# Designing a minibinder for a copper(I)-binding protein

The site on this alphaproteobacterial copper(I)-binding protein poses a mixed chemical problem. A binder has to cover nonpolar side chains, satisfy the backbone of an exposed strand and accommodate acidic and basic residues that lie close together. Every structure and binding outcome here is a computer prediction, and none is measured.

Target sequence: MKKILLSAVLGLLALPATAHDFTRGAIYLDHPMIEEAPPNAPVLGGYLSIQNMGETDDRLVAIESTAAEKVEMHNSTVTDGIARMQPMTEGLSIPAGETVWLDDGMHAMFIKPSRRYVVGDEVPATLVFEKAGRIDVTFKVEERTSGAGSSHVGHGG

Starting binder, 65 residues: MSFFRLKIDSLELLLEFKKEFESKGGKVYAWPREENGKIVYVVLIISESPDMEVDVGPYLSPSNQ

Co-folded model of the target and the binder:
Amino acid sequence: MKKILLSAVLGLLALPATAHDFTRGAIYLDHPMIEEAPPNAPVLGGYLSIQNMGETDDRLVAIESTAAEKVEMHNSTVTDGIARMQPMTEGLSIPAGETVWLDDGMHAMFIKPSRRYVVGDEVPATLVFEKAGRIDVTFKVEERTSGAGSSHVGHGG
Amino acid sequence: MSFFRLKIDSLELLLEFKKEFESKGGKVYAWPREENGKIVYVVLIISESPDMEVDVGPYLSPSNQ
Repeated sequence: MKKILLSAVLGLLALPATAHDFTRGAIYLDHPMIEEAPPNAPVLGGYLSIQNMGETDDRLVAIESTAAEKVEMHNSTVTDGIARMQPMTEGLSIPAGETVWLDDGMHAMFIKPSRRYVVGDEVPATLVFEKAGRIDVTFKVEERTSGAGSSHVGHGG
Repeated sequence: MSFFRLKIDSLELLLEFKKEFESKGGKVYAWPREENGKIVYVVLIISESPDMEVDVGPYLSPSNQ
């Protein structure tokens, strides 16, 4: 079954890089990650930061992945104890020179995942920008950790 | 479909929230996490409606504020 060699070459090319930075043109994407959830969860939350280092505004209009039936961006807020969640049907504006965070207030929803995803899994996706075009990225499935100098995932607030 | 995530600090509040929200047709998924030596419950609420408004105020933990 196993033939020789090719696995070793792929292993070297796939060195364990824990940070996934992705760049196309002026768009820099940092730490695309999915928070692990129980196997029966019908939705996974996805997060990243998006930096526009260019001189013109851009807009993230879609996220595509075969790992879910569809991916939507959602904005959620709590005002006077009332939680509101709305899909971002107009996409997400990424102004020139700014960094936008998809974190607890804004996030990607991977709806009806194609299978169980666990810590360490990699989920391919394509971010579709109005001006920068299509950027292929990999979301890494991670466990949210508490207290330890949290990166993009704070307390729920 | 829409979803919202929150943390609830006690099992009693979680069970009250789950009963209330599911009586209105929603779905609640929850699992425990240890944070700073305490157990909190990470809660995912889901509605078939594309827009969701839910009174979560009585159930918010101090860690959400």

Each design makes a few swaps in the best binder so far, called the reference. Residues belong to the binder unless marked as the target's.

## The strand pairing and the nonpolar patch

With M1K+Y29D+E53S+N64D, computed binding goes down. In the reference, E53 on strand 4 forms a salt bridge with target R84, Y29 on strand 2 rests against target N40 and P42, M1 grazes the target and N64 makes no lasting contact. Losing the bridge or the aromatic packing could be costly, but the variant cannot be placed reliably, so the cause stays open.

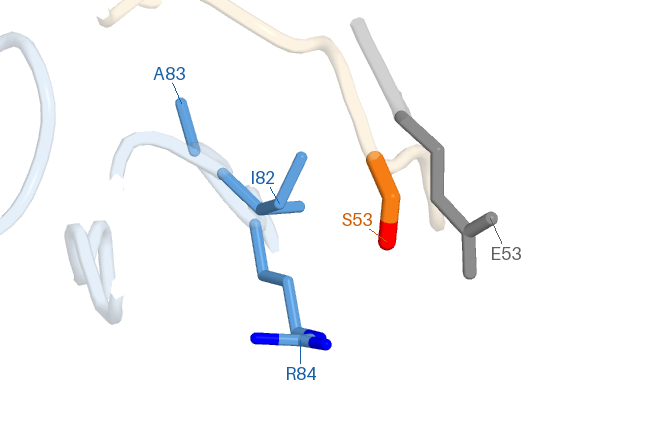
E53S beside target I82, A83 and R84, with the old side chain gray, the new one orange and target residues blue. In every panel, a dashed line is a polar contact in that particular model; the text goes by what most predictions agree on, which may be fewer bonds.

F3G+R33Y leaves computed binding about level. F3 on strand 1 covers target V43, H107 and M109, a patch that glycine hardly reaches. On strand 2, Y33 trades a salt bridge with target E143 for packing on target R144 and T145, while I46 gains contact with target V43. Either the F3 ring is dispensable or the new contacts offset its loss.

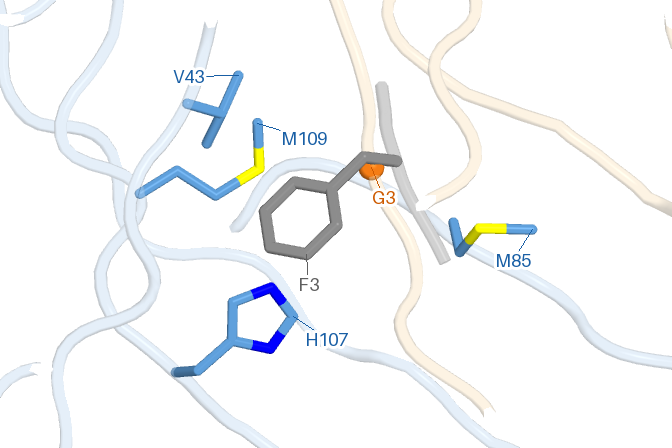
F3G with target V43, M85, H107 and M109.

## Strands 1 and 2 against the target's charged residues

Computed binding holds steady with R33Y+D55Q. Y33 again gives up the salt bridge and lies against target R144, while Q55 on strand 4 loosens the contact with target I82. Y29 adds a hydrogen bond to the backbone of target N40, with no net benefit.

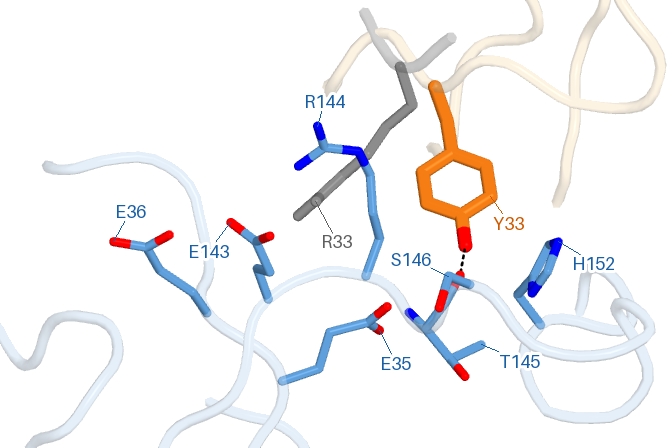
R33Y near target E143, R144 and T145.

R5K+R33K makes little difference to computed binding. Both swaps keep a positive charge. K5 on strand 1 preserves the salt bridge with target E35, whereas K33 leaves target E143 for T145.

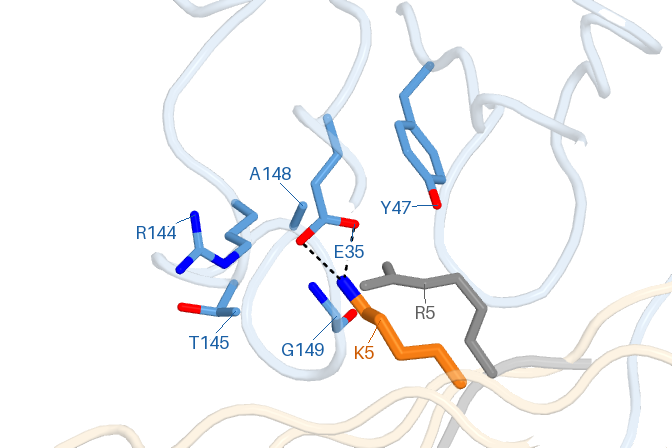
R5K with target E35, Y47 and R144.

For R33L+V54F, computed binding is essentially unchanged. L33 replaces the salt bridge with packing against target T145 and S146. On strand 4, F54 keeps valine's backbone hydrogen bond to target A83, which may explain why the larger side chain is tolerated.

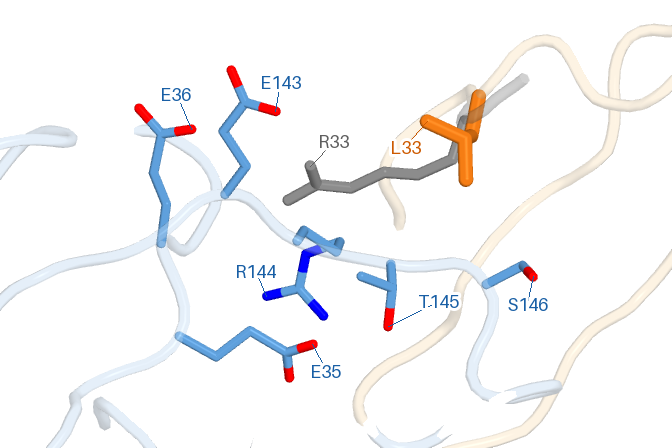
R33L beside target E143, T145 and S146.

R33M+N64L also leaves computed binding flat. M33 leans on target T145, and loop position 64 has no stable contact before or after. The bridge from R33 to target E143 therefore looks optional. The starting binder is still the reference.

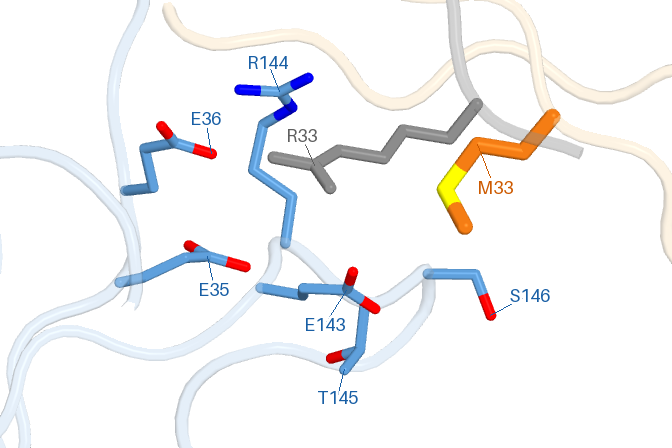
R33M near target E143, R144 and T145.

## The nonpolar patch and the loop before strand 4

Computed binding goes up with F3M+Y29L+P50D+D51E, which becomes the reference. Flexible, nonpolar M3 covers the same target residues as phenylalanine, and L29 touches target A41 in place of N40 and P42. The loop, previously only skimming the surface, now sets D50 against target P87 and E51 against target Q86. This closer fit may outweigh placing D50 near the like charge of target E72, though no swap can be credited alone.

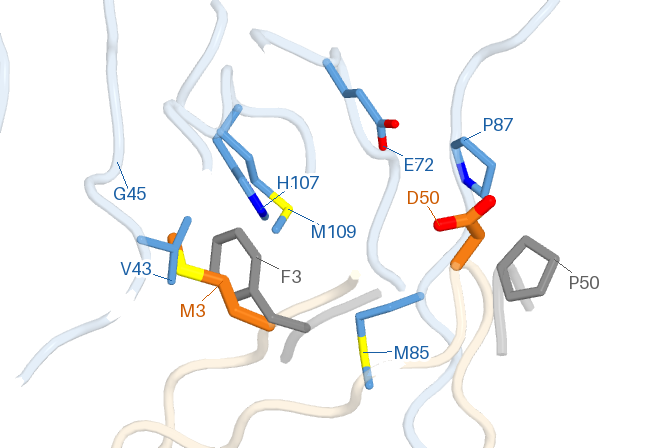
F3M and P50D with target V43, E72, P87, H107 and M109.

## The sheet beside target R144 and T145

R5E+V42I brings no appreciable change in computed binding and is not kept. Position 5 sits between opposite charges: arginine pairs with target E35 while lying near target R144, and glutamate pairs with that R144 while lying near that E35. Attraction and repulsion seem simply to change places. On strand 3, I42 meets target R144 as valine does.

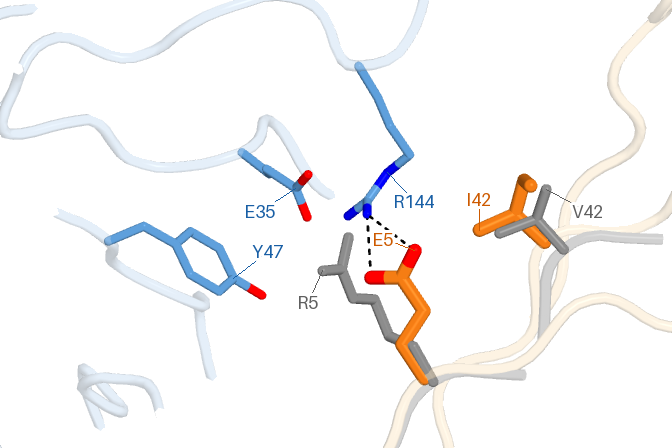
R5E and V42I with target E35, Y47 and R144.

With E35I+I45L, computed binding goes up sharply, and both swaps are carried forward. The binder's E35 on strand 2 has no stable contact in the reference, whereas I35 packs against target T145. A branched nonpolar side chain plausibly suits that threonine's methyl group and is cheaper to bury than a carboxylate. W31 also moves from target R144 to target E35, and R33 bridges to target E36. Position 45 on strand 3 stays off the interface, but could contribute through the fold.

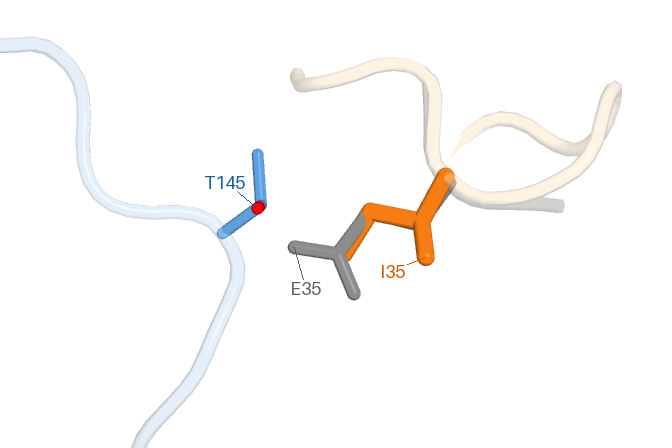
The binder's E35I beside target T145, with the old binder laid onto the new pose.

## The rim and the outer loops

L6F+K27M+S49K+N64Q sends computed binding up and becomes the reference. M27 on strand 2 settles against target P42, which lysine only brushes, and the backbone of M1 gains a hydrogen bond to target H74. F6, K49 and Q64 have no persistent target contact. Methionine on the nonpolar proline ring is a plausible explanation, although it is not tested alone.

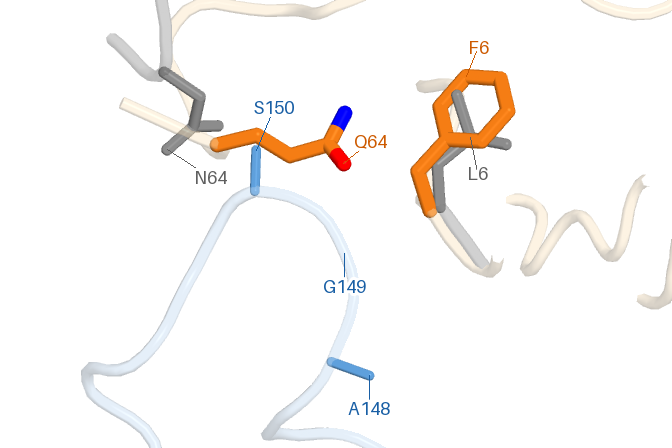
N64Q and L6F near target A148, G149 and S150.

Computed binding goes up with G26Y+P58K, and both swaps are kept. Neither loop position holds a target contact before or after. M1 gains target P42 but loses target H74 and I111, and M3 loses target G45. These contacts do not explain the gain.

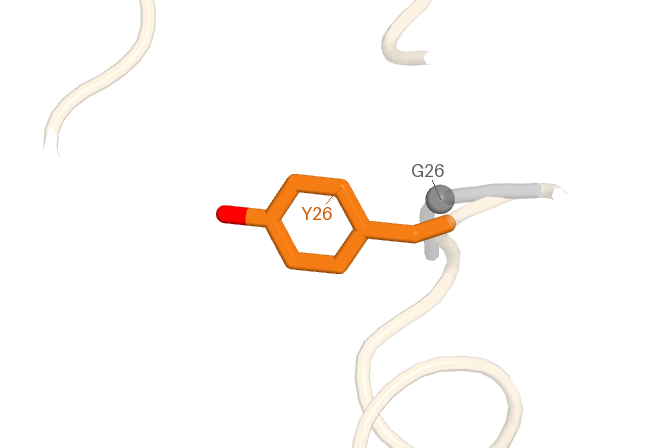
G26Y, with no target residue close enough to be drawn.

## Strands 1 and 4

For S2T+R5E+L29M+V54A, computed binding goes down. In this reference, R5 forms salt bridges with target E35 and D104 and a hydrogen bond to the backbone of target R144. E5 exchanges that network for a bridge to target R144, near the like charge of target E35. Meanwhile T2 bonds to target H74, M29 spreads over target P38, N40 and A41, and A54 keeps its backbone bond. The lost network may matter, but R5E is tolerated in the earlier design, so any cost seems to depend on context. M1 and M3 also lose some packing.

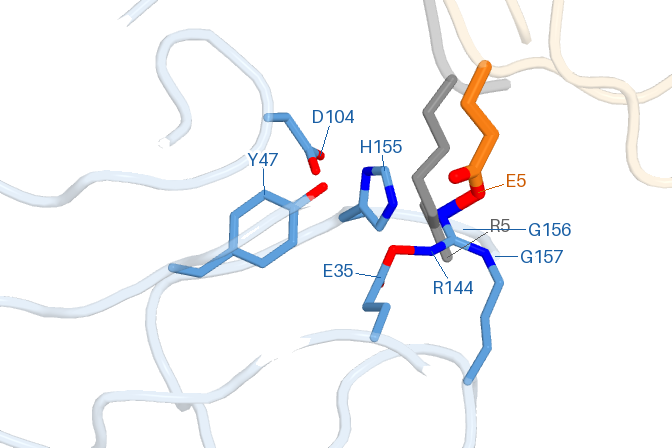
R5E with target E35, Y47, D104 and R144.

F4R+E51N+E53N+V56P drives computed binding far down. F4 lies on nonpolar target V78, A83 and M85. R4 bonds to target S76, but leaves target V78 and brings charge onto that surface. N53 loses the bridge to target R84, and N51 only grazes target Q86. Proline has no backbone NH, and the hydrogen bonds from positions 56 and 57 to target G81 disappear. Any of these losses could contribute.

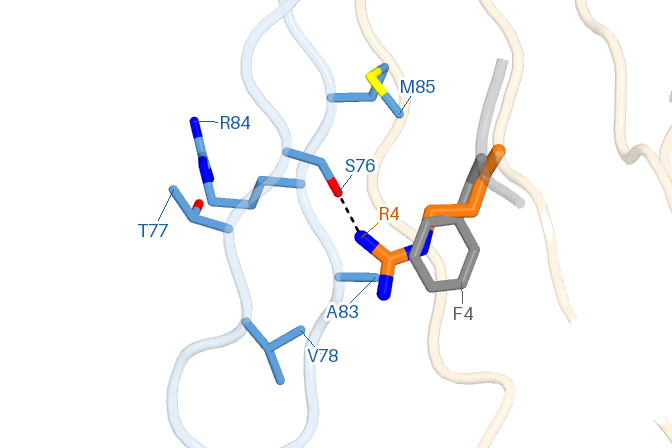
F4R with target S76, V78, A83 and M85.

Computed binding goes down steeply with M3S+E51M+V54R+V56N. No dependable pose emerges, so only the old contacts offer clues. Serine removes most of M3's nonpolar bulk, while V54R and V56N alter residues whose backbones pair with target A83 and G81. Since an earlier design tolerates glycine at position 3, small size there is not a sufficient explanation.

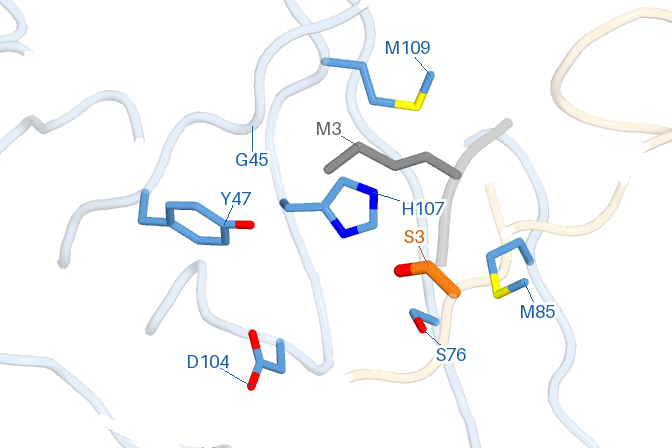
M3S near target M85, H107 and M109, with the variant laid onto the earlier design's pose.

## Strand 4 and its flanking loops

I35N+D50I+G57S+L60Y takes computed binding down by a large margin. N35 lets go of target T145, and I50 of target P87. The binder shifts and F4 loses target V78, which Y60 now touches, although S57 retains the backbone bond to target G81. The result fits a useful role for I35 or D50 without separating them.

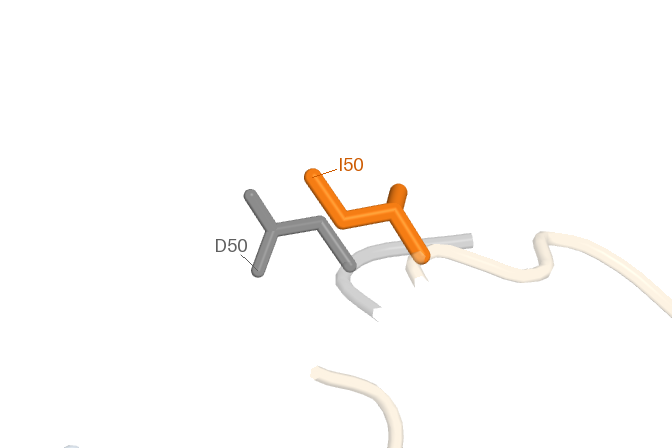
D50I, with the old binder laid onto the new pose and no target residue close enough to be drawn.

With D50V+M52R, computed binding goes far down. V50 loses target P87. R52 keeps its backbone bond to target M85, but its side chain moves from that methionine to target P87. The pose shifts, taking F4 off target V78 and breaking R5's bond to the backbone of target R144. Relieving the like charge near target E72 apparently does not make up for the disturbed packing.

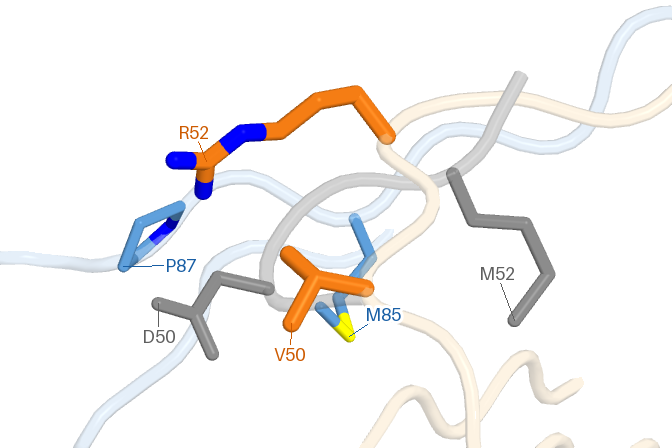
M52R and D50V with target M85 and P87.

## The whole interface

The best design is the reference reached with G26Y+P58K, and its computed binding is far above the start's. It carries F3M+L6F+G26Y+K27M+Y29L+E35I+I45L+S49K+P50D+D51E+P58K+N64Q, and its interface is predicted with confidence.

Final sequence: MSMFRFKIDSLELLLEFKKEFESKGYMVLAWPREINGKIVYVVLLISEKDEMEVDVGKYLSPSQQ

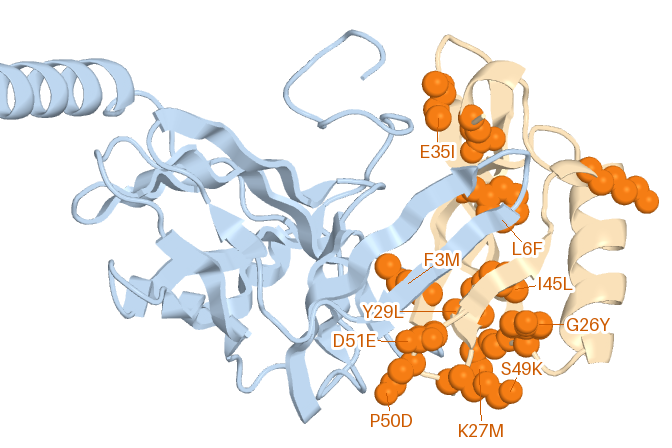
The final complex, with the target pale blue, the binder pale orange and side chains that differ from the start as orange spheres.

The predictions favor a binder whose backbone at 52, 54, 56 and 57 pairs with target M85, A83 and G81. Beside that pairing, they favor nonpolar side chains: F4 and M52 around target M85, M1 and M3 over target V43 and M109, M27 and I46 on target P42, W31 on target A37 and P38, and I35 on target T145. The favored charges are R5 toward target E35 and D104, E53 toward target R84, and D50 and E51 along target P87 and Q86. Position 33 accepts varied side chains, and position 54 accepts phenylalanine.

Designs with lower computed binding suggest avoiding arginine at 4 or 52, proline at 56, branched nonpolar residues at 50 and loss of the acid at 53. Each warning is an inference from swaps made in combination.